# Minibinder design against a Spirosoma LytR/AlgR family response regulator transcription factor

Target sequence: MSVAFKSSDDLPNPSLLRIYTKAKGSHWVTTDNLVYLEAIANYTWLRWADSAPTLSPHTLKVFVNQLPLADFVRIHRRYLVNRQFILQIEVGLDGAVAHLKSGLSLPVSRRKLVSLRRQLIGIPLIKKE

Starting minibinder: QNERLRAYVDEQLEELREIATSPELYERAKSARDRILNLPDDEFRRAFPRYLFEHQDILEEAQ

Modelled complex:
């Protein structure tokens, strides 16, 4: 089970999540290295920068409600992305693509692009030709 | 719906091919994919969560 722990003024800076893995059982991890979350059926993959992905039985909506909006952007119905890992957003006629620093590309829904302008401040937008 | 999830299973095998360090891990993933893709739609949907956990185990071993 993954449960977000919201930061308080007296806690370390990064948000914490409680996750379950077969190897370690239930334990707390920081979200600094959480690159993006991917919805699949009623499950959520948590994709980390330097470790194997973990599978959560919680839906993506649970994480959208728990993770800080300053750090995590819902770019698509299936993707919630840590903005620290977004290199640039490429905008075209058919929609947009978020290019991550790892080289991975994730779709940005056209409707989300309009609503997300404030959360995307500081991220380069480039036009696809 | 099941068509998207079936395509997702194939995508996961391709993703593993790029990072797999051993033929054994790749063959385990391919076997898991083959088993679930051989199921009819109602059985496929019920088996999908187990497939995800099996694939997670393989990905942990590939790290």
């Amino acid at each position: 089970m993954s449960v977000a722990f919201k930061s308080s003024d007296d806690l370390p800076n990064p948000s914490l999540l409680r996750i379950y893995t077969k190897a370690k059982g239930s334990h707390w991890v920081t979200t600094d290295n959480l690159v993006y979350l991917e919805a699949i059926a009623n499950y959520t993959w948590l994709r980390w920068a330097d470790s194997a992905p973990t599978l959560s039985p919680h839906t993506l909506k649970v994480f959208v409600n728990q993770l800080p909006l300053a750090d995590f952007v819902r770019i698509h119905r299936r993707y919630l992305v840590n903005r620290q890992f977004i290199l640039q957003i490429e905008v075209g006629l058919d929609g947009a693509v978020a290019h991550l620093k790892s080289g991975l590309s994730l779709p940005v829904s056209r409707r989300k692009l309009v609503s997300l302008r404030r959360q995307l401040i500081g991220i380069p937008l480039i036009k696809k030709e | 719906q099941n068509e998207r999830l079936r395509a997702y299973v194939d995508e996961q095998l391709e993703e593993l091919r790029e990072i797999a360090t051993s033929p054994e891990l790749y063959e385990r993933a391919k076997s898991a994919r083959d088993r679930i893709l051989n199921l009819p739609d109602d059985e496929f949907r019920r088996a999908f969560p187990r497939y995800l956990f099996e694939h997670q185990d393989i990905l942990e071993e590939a790290q």

All structures and binding effects described here are computed, and none is measured.

## 1. F48L and Q63P

With F48L and Q63P, the modelled interface deteriorates relative to the parent (the best design so far, here the starting one). The parent's F48, on helix 3, rests against target I40 and A41, and its terminal Q63 against target S51 and A52. The candidate cannot be placed reliably on the target, perhaps because leucine covers less surface or proline constrains the tail.

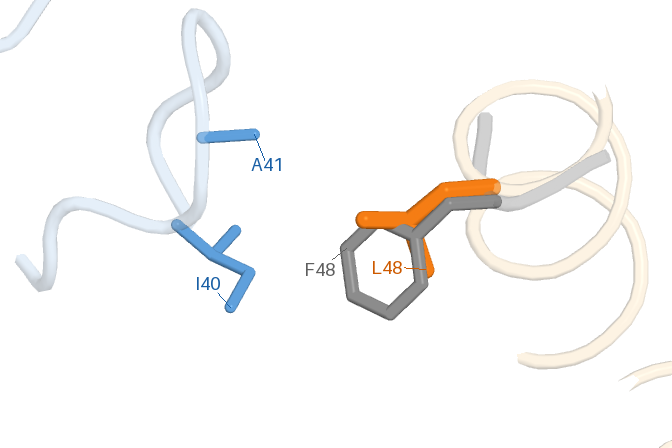
F48L beside target I40 and A41, with the old side chain gray, the new one orange and target residues blue. Each close-up shows one of several predicted models, with close polar atoms joined by dashes; only those that persist from model to model count as bonds in the text.

## 2. E15Y and Q56F

The predicted effect of E15Y with Q56F is negative. Binder E15, on helix 1, forms a salt bridge with target R47. Q56, on helix 3, lies against target W45, T54 and L55 and hydrogen-bonds to the L55 backbone. Tyrosine lacks the charge and phenylalanine the amide, which may explain why no clear binding mode emerges.

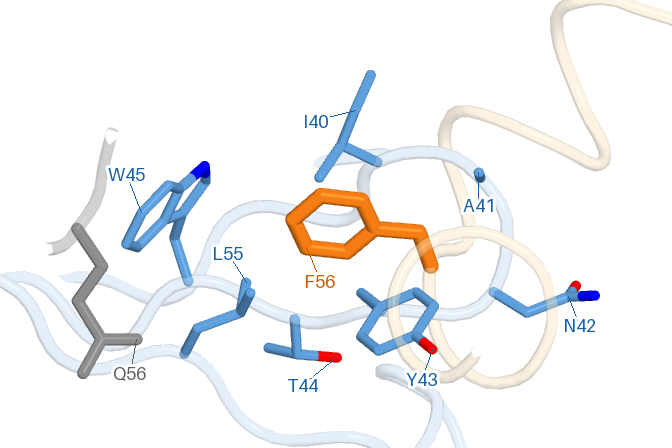
Q56F overlaid on the parent's pose, with target residues including Y43, W45 and L55.

## 3. F48A and E60D

A candidate carrying F48A and E60D is less likely to bind, by the model, and its position is uncertain. Alanine removes the ring that covers target I40 and A41. E60, on helix 3, only grazes target T21 and A52, so the lost ring seems the likelier cause.

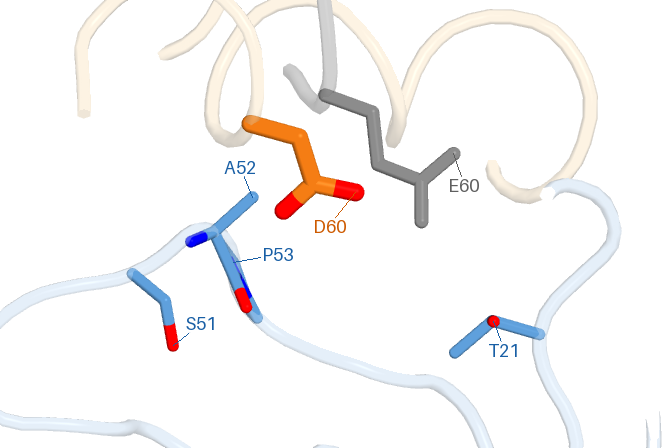
E60D overlaid on the parent's pose, near target T21, S51, A52 and P53.

## 4. L5D and Y8L

L5D and Y8L give a candidate predicted to bind worse. Both helix 1 residues contact target I40 in the parent, and Y8 also meets target E38 and hydrogen-bonds to W45. The new arrangement is unresolved, but an aspartate would plausibly be unwelcome beside hydrophobic I40, and leucine offers no polar group.

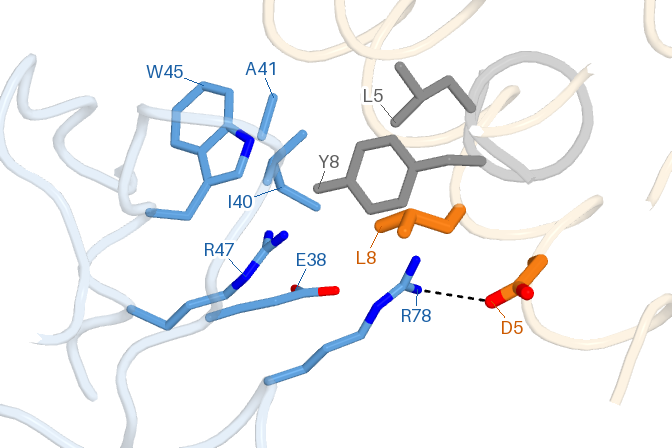
Y8L and L5D, with target residues including E38, I40 and W45.

## 5. L59R and Q63M

The modelled interface deteriorates under L59R and Q63M, and the binder's placement becomes doubtful. L59, on helix 3, sits against target P53, a nonpolar ring that may suit a charged arginine poorly. Methionine also removes the amide that lies by target S51 and A52.

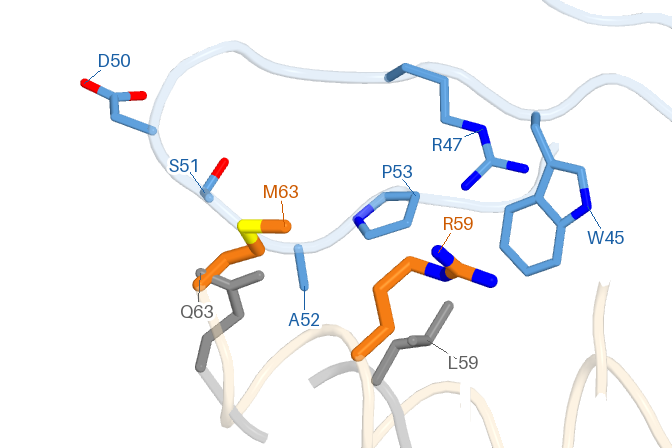
L59R and Q63M overlaid on the parent's pose, with target residues including S51, A52 and P53.

## 6. R4L and Q56I

R4L with Q56I has a negative predicted effect. Leucine removes a possible repulsion between R4, on helix 1, and target R78, yet the model finds no dependable pose. Isoleucine cannot make Q56's hydrogen bond to the target L55 backbone, a loss that may outweigh any relief.

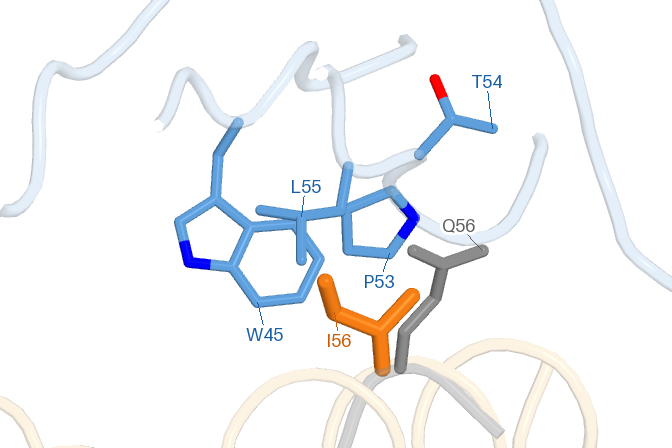
Q56I overlaid on the parent's pose, beside target W45, P53, T54 and L55.

## 7. E15A and P49R

The candidate with E15A and P49R is predicted to bind worse and has no well-defined position. Alanine gives up the salt bridge to target R47. On helix 3, a long, charged arginine replaces the compact proline lying against target Y43. Either could be responsible.

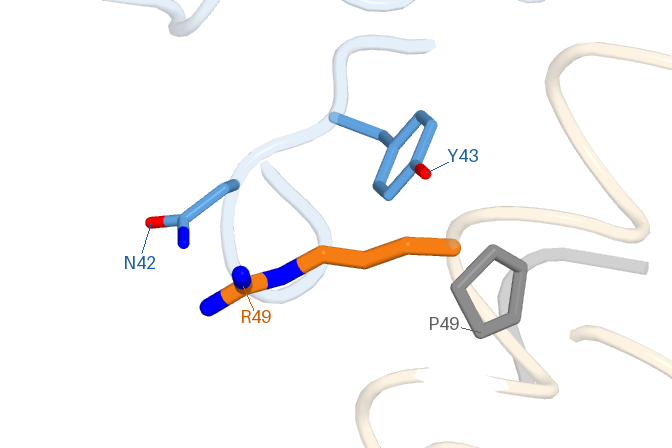
P49R beside target N42 and Y43.

## 8. D57N and L59I

After D57N and L59I, the binder is less likely to bind, by the model. Both are conservative helix 3 mutations, but no convincing complex results. Asparagine lacks the charge for D57's salt bridge with target K22, and isoleucine's branching may fit target P53 less well.

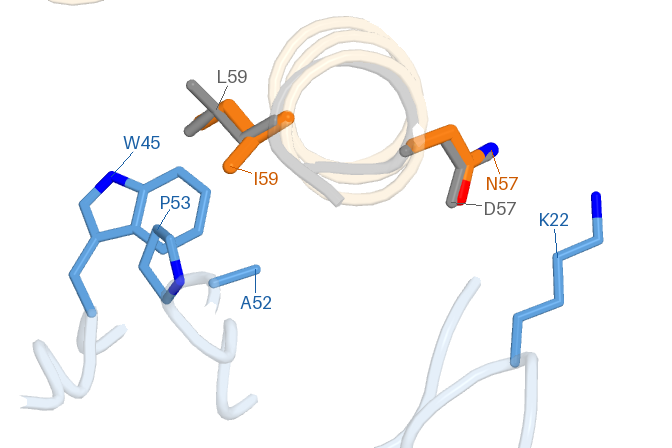
L59I and D57N, with target K22, W45, A52 and P53.

## 9. F48E and P49Y

For F48E with P49Y, the predicted effect is negative, and the docking is unreliable. Glutamate brings a charge to the position covering nonpolar target I40 and A41, while tyrosine adds bulk where proline meets target Y43. Either may disrupt this hydrophobic patch.

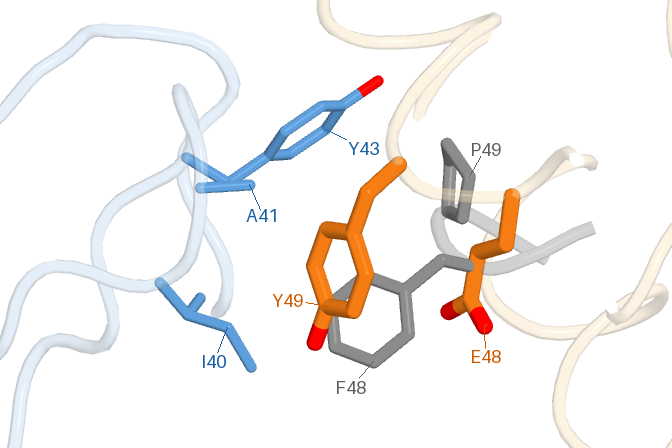
F48E and P49Y, with target I40, A41 and Y43.

## 10. Y8F and Q56N

Y8F and Q56N cause the modelled interface to deteriorate, leaving the binding mode unclear. Phenylalanine lacks the hydroxyl for hydrogen bonding to target W45. Asparagine keeps an amide but is one carbon shorter than glutamine, so it may not reach the target L55 backbone.

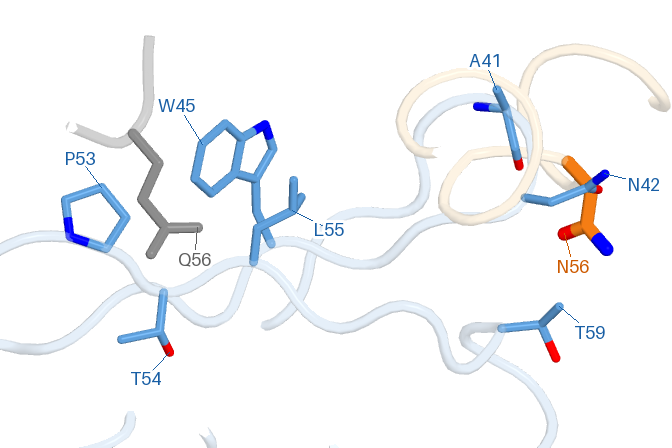
Q56N overlaid on the parent's pose, with target residues including W45, T54 and L55.

## 11. L52F and L59M

With L52F and L59M, the candidate is predicted to bind worse. The parent's L52, on helix 3, nestles among target I40, Y43 and L55, where phenylalanine may be too bulky. Methionine puts a more flexible chain by target P53. With no trustworthy pose, these explanations stay tentative.

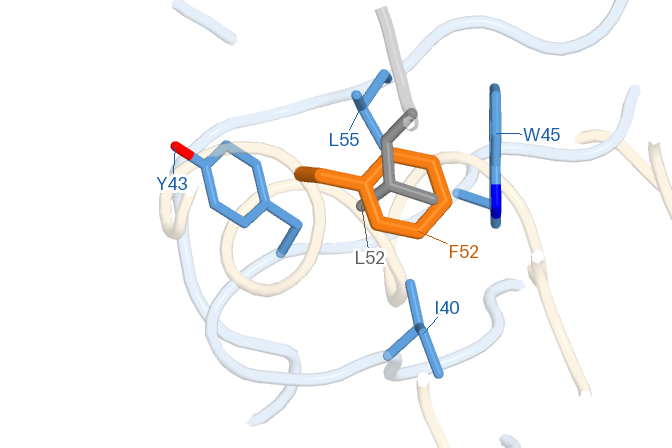
L52F overlaid on the parent's pose, among target I40, Y43, W45 and L55.

## 12. H55A and L59F

H55A and L59F improve the modelled interface greatly. On helix 3, H55 has no stable target contact, whereas A55 lies against target W45. F59 keeps leucine's contact with target P53 and reaches W45 too. A small side chain one turn from an aromatic ring plausibly lets the helix enclose the tryptophan, though neither mutation is tested alone.

Elsewhere, binder L5 gains contact with target A41, Q12 hydrogen-bonds to target W45, and Q63 hydrogen-bonds to the target A52 backbone. This candidate becomes the parent.

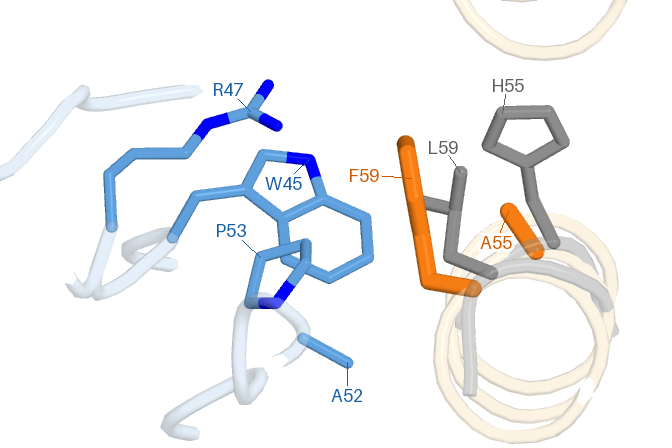
L59F and H55A, with target W45, R47, A52 and P53.

## 13. T21N and E60L

The predicted effect of T21N and E60L is positive. Binder position 21, in a loop, makes no lasting target contact before or after. E60 only brushes target T21, K22 and A52, while L60 settles against A52, whose methyl group may prefer a nonpolar neighbor. Binder Y8 also gains contact with target E38, as seen in the starting design. Both mutations carry forward.

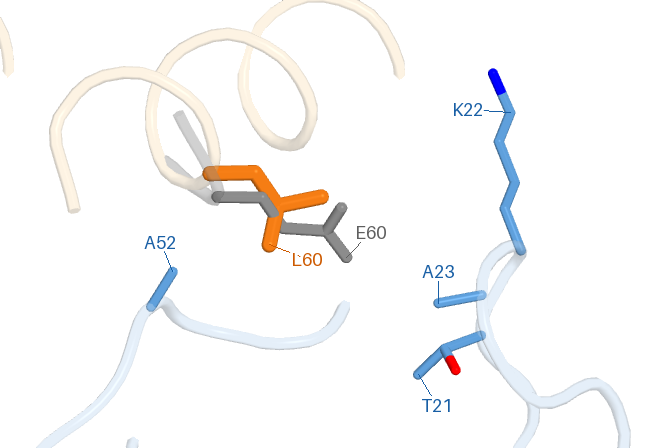
E60L near target T21, K22, A23 and A52.

## 14. Y8R and E18A

Y8R with E18A makes the candidate more likely to bind, by the model. R8 stays against target I40 and forms a salt bridge with E38, although it loses tyrosine's hydrogen bond to W45 and approaches the like-charged R47. Position 18, also on helix 1, has no persistent target contact in either form.

Binder Q12 now also lies against target W45, while the contacts of binder L5 with I40 and binder L60 with A52 disappear. The new charge pair, which neither leucine nor phenylalanine at position 8 can offer, plausibly outweighs these losses, though E18A may contribute. This is the new parent.

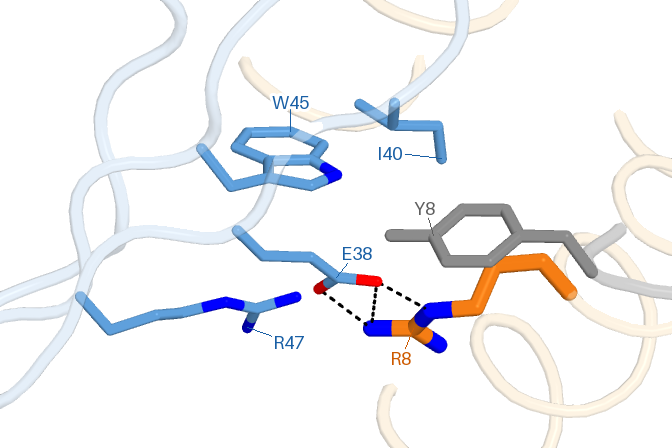
Y8R with target E38, I40, W45 and R47.

## 15. E14A and L16M

E14A and L16M yield a candidate predicted to bind much worse. Neither helix 1 position holds a contact with the target before or after, so the contacts do not explain the result. An effect on the binder's own fold is possible.

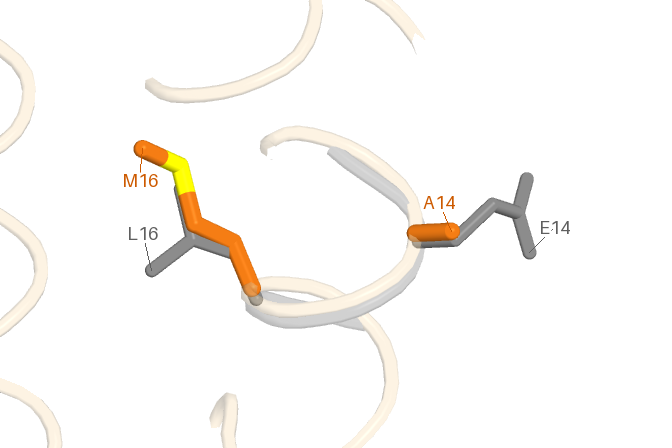
E14A and L16M, with no target residue near enough to draw.

## 16. R45W and A55F

Under R45W and A55F, the modelled interface deteriorates sharply, and the binder can no longer be positioned with confidence. Both put large rings on helix 3. Binder R45 only skims target A41, but A55 sits directly against target W45. Phenylalanine may crowd that spot, consistent with the earlier gain when alanine replaces histidine, although R45W could share the blame.

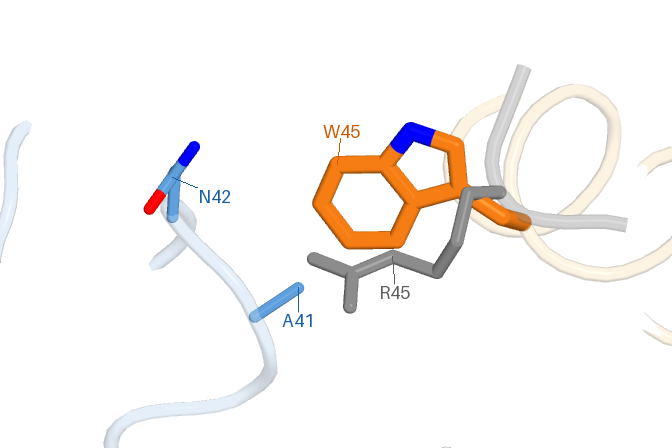
Binder mutation R45W near target A41 and N42.

## The resulting design

The best design is candidate 14, carrying Y8R, E18A, T21N, H55A, L59F and E60L. It is predicted to bind far better than the starting design, and its modelled interface is confident.

Final sequence: QNERLRARVDEQLEELRAIANSPELYERAKSARDRILNLPDDEFRRAFPRYLFEAQDIFLEAQ

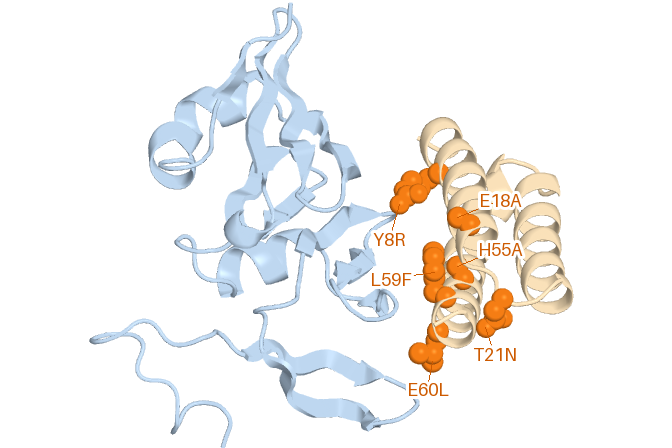
The final complex, with the target pale blue, the binder pale orange and side chains that differ from the start as orange spheres.

## What the target wants

The predictions favor nonpolar cover for the target's strand residues I40, Y43, W45 and L55. Binder helix 3 supplies aromatic F48 and F53, compact P49 and medium-sized L52. Around target W45, the favored pairing is a small side chain at binder position 55 and an aromatic ring at 59, which also covers target P53.

Polar contacts complete the modelled interface. Binder Q56 and Q63 hydrogen-bond to the target backbone at L55 and A52, and Q12 to target W45. Binder R8, E15 and D57 pair with target E38, R47 and K22, respectively.

The predictions argue against shrinking or charging F48, replacing Q56, removing the acids at 15 and 57, and adding bulk at 49, 52 or 55. Even positions without target contacts, such as 14 and 16, are not safely interchangeable. Because every candidate changes two residues, these preferences for single positions remain inferences.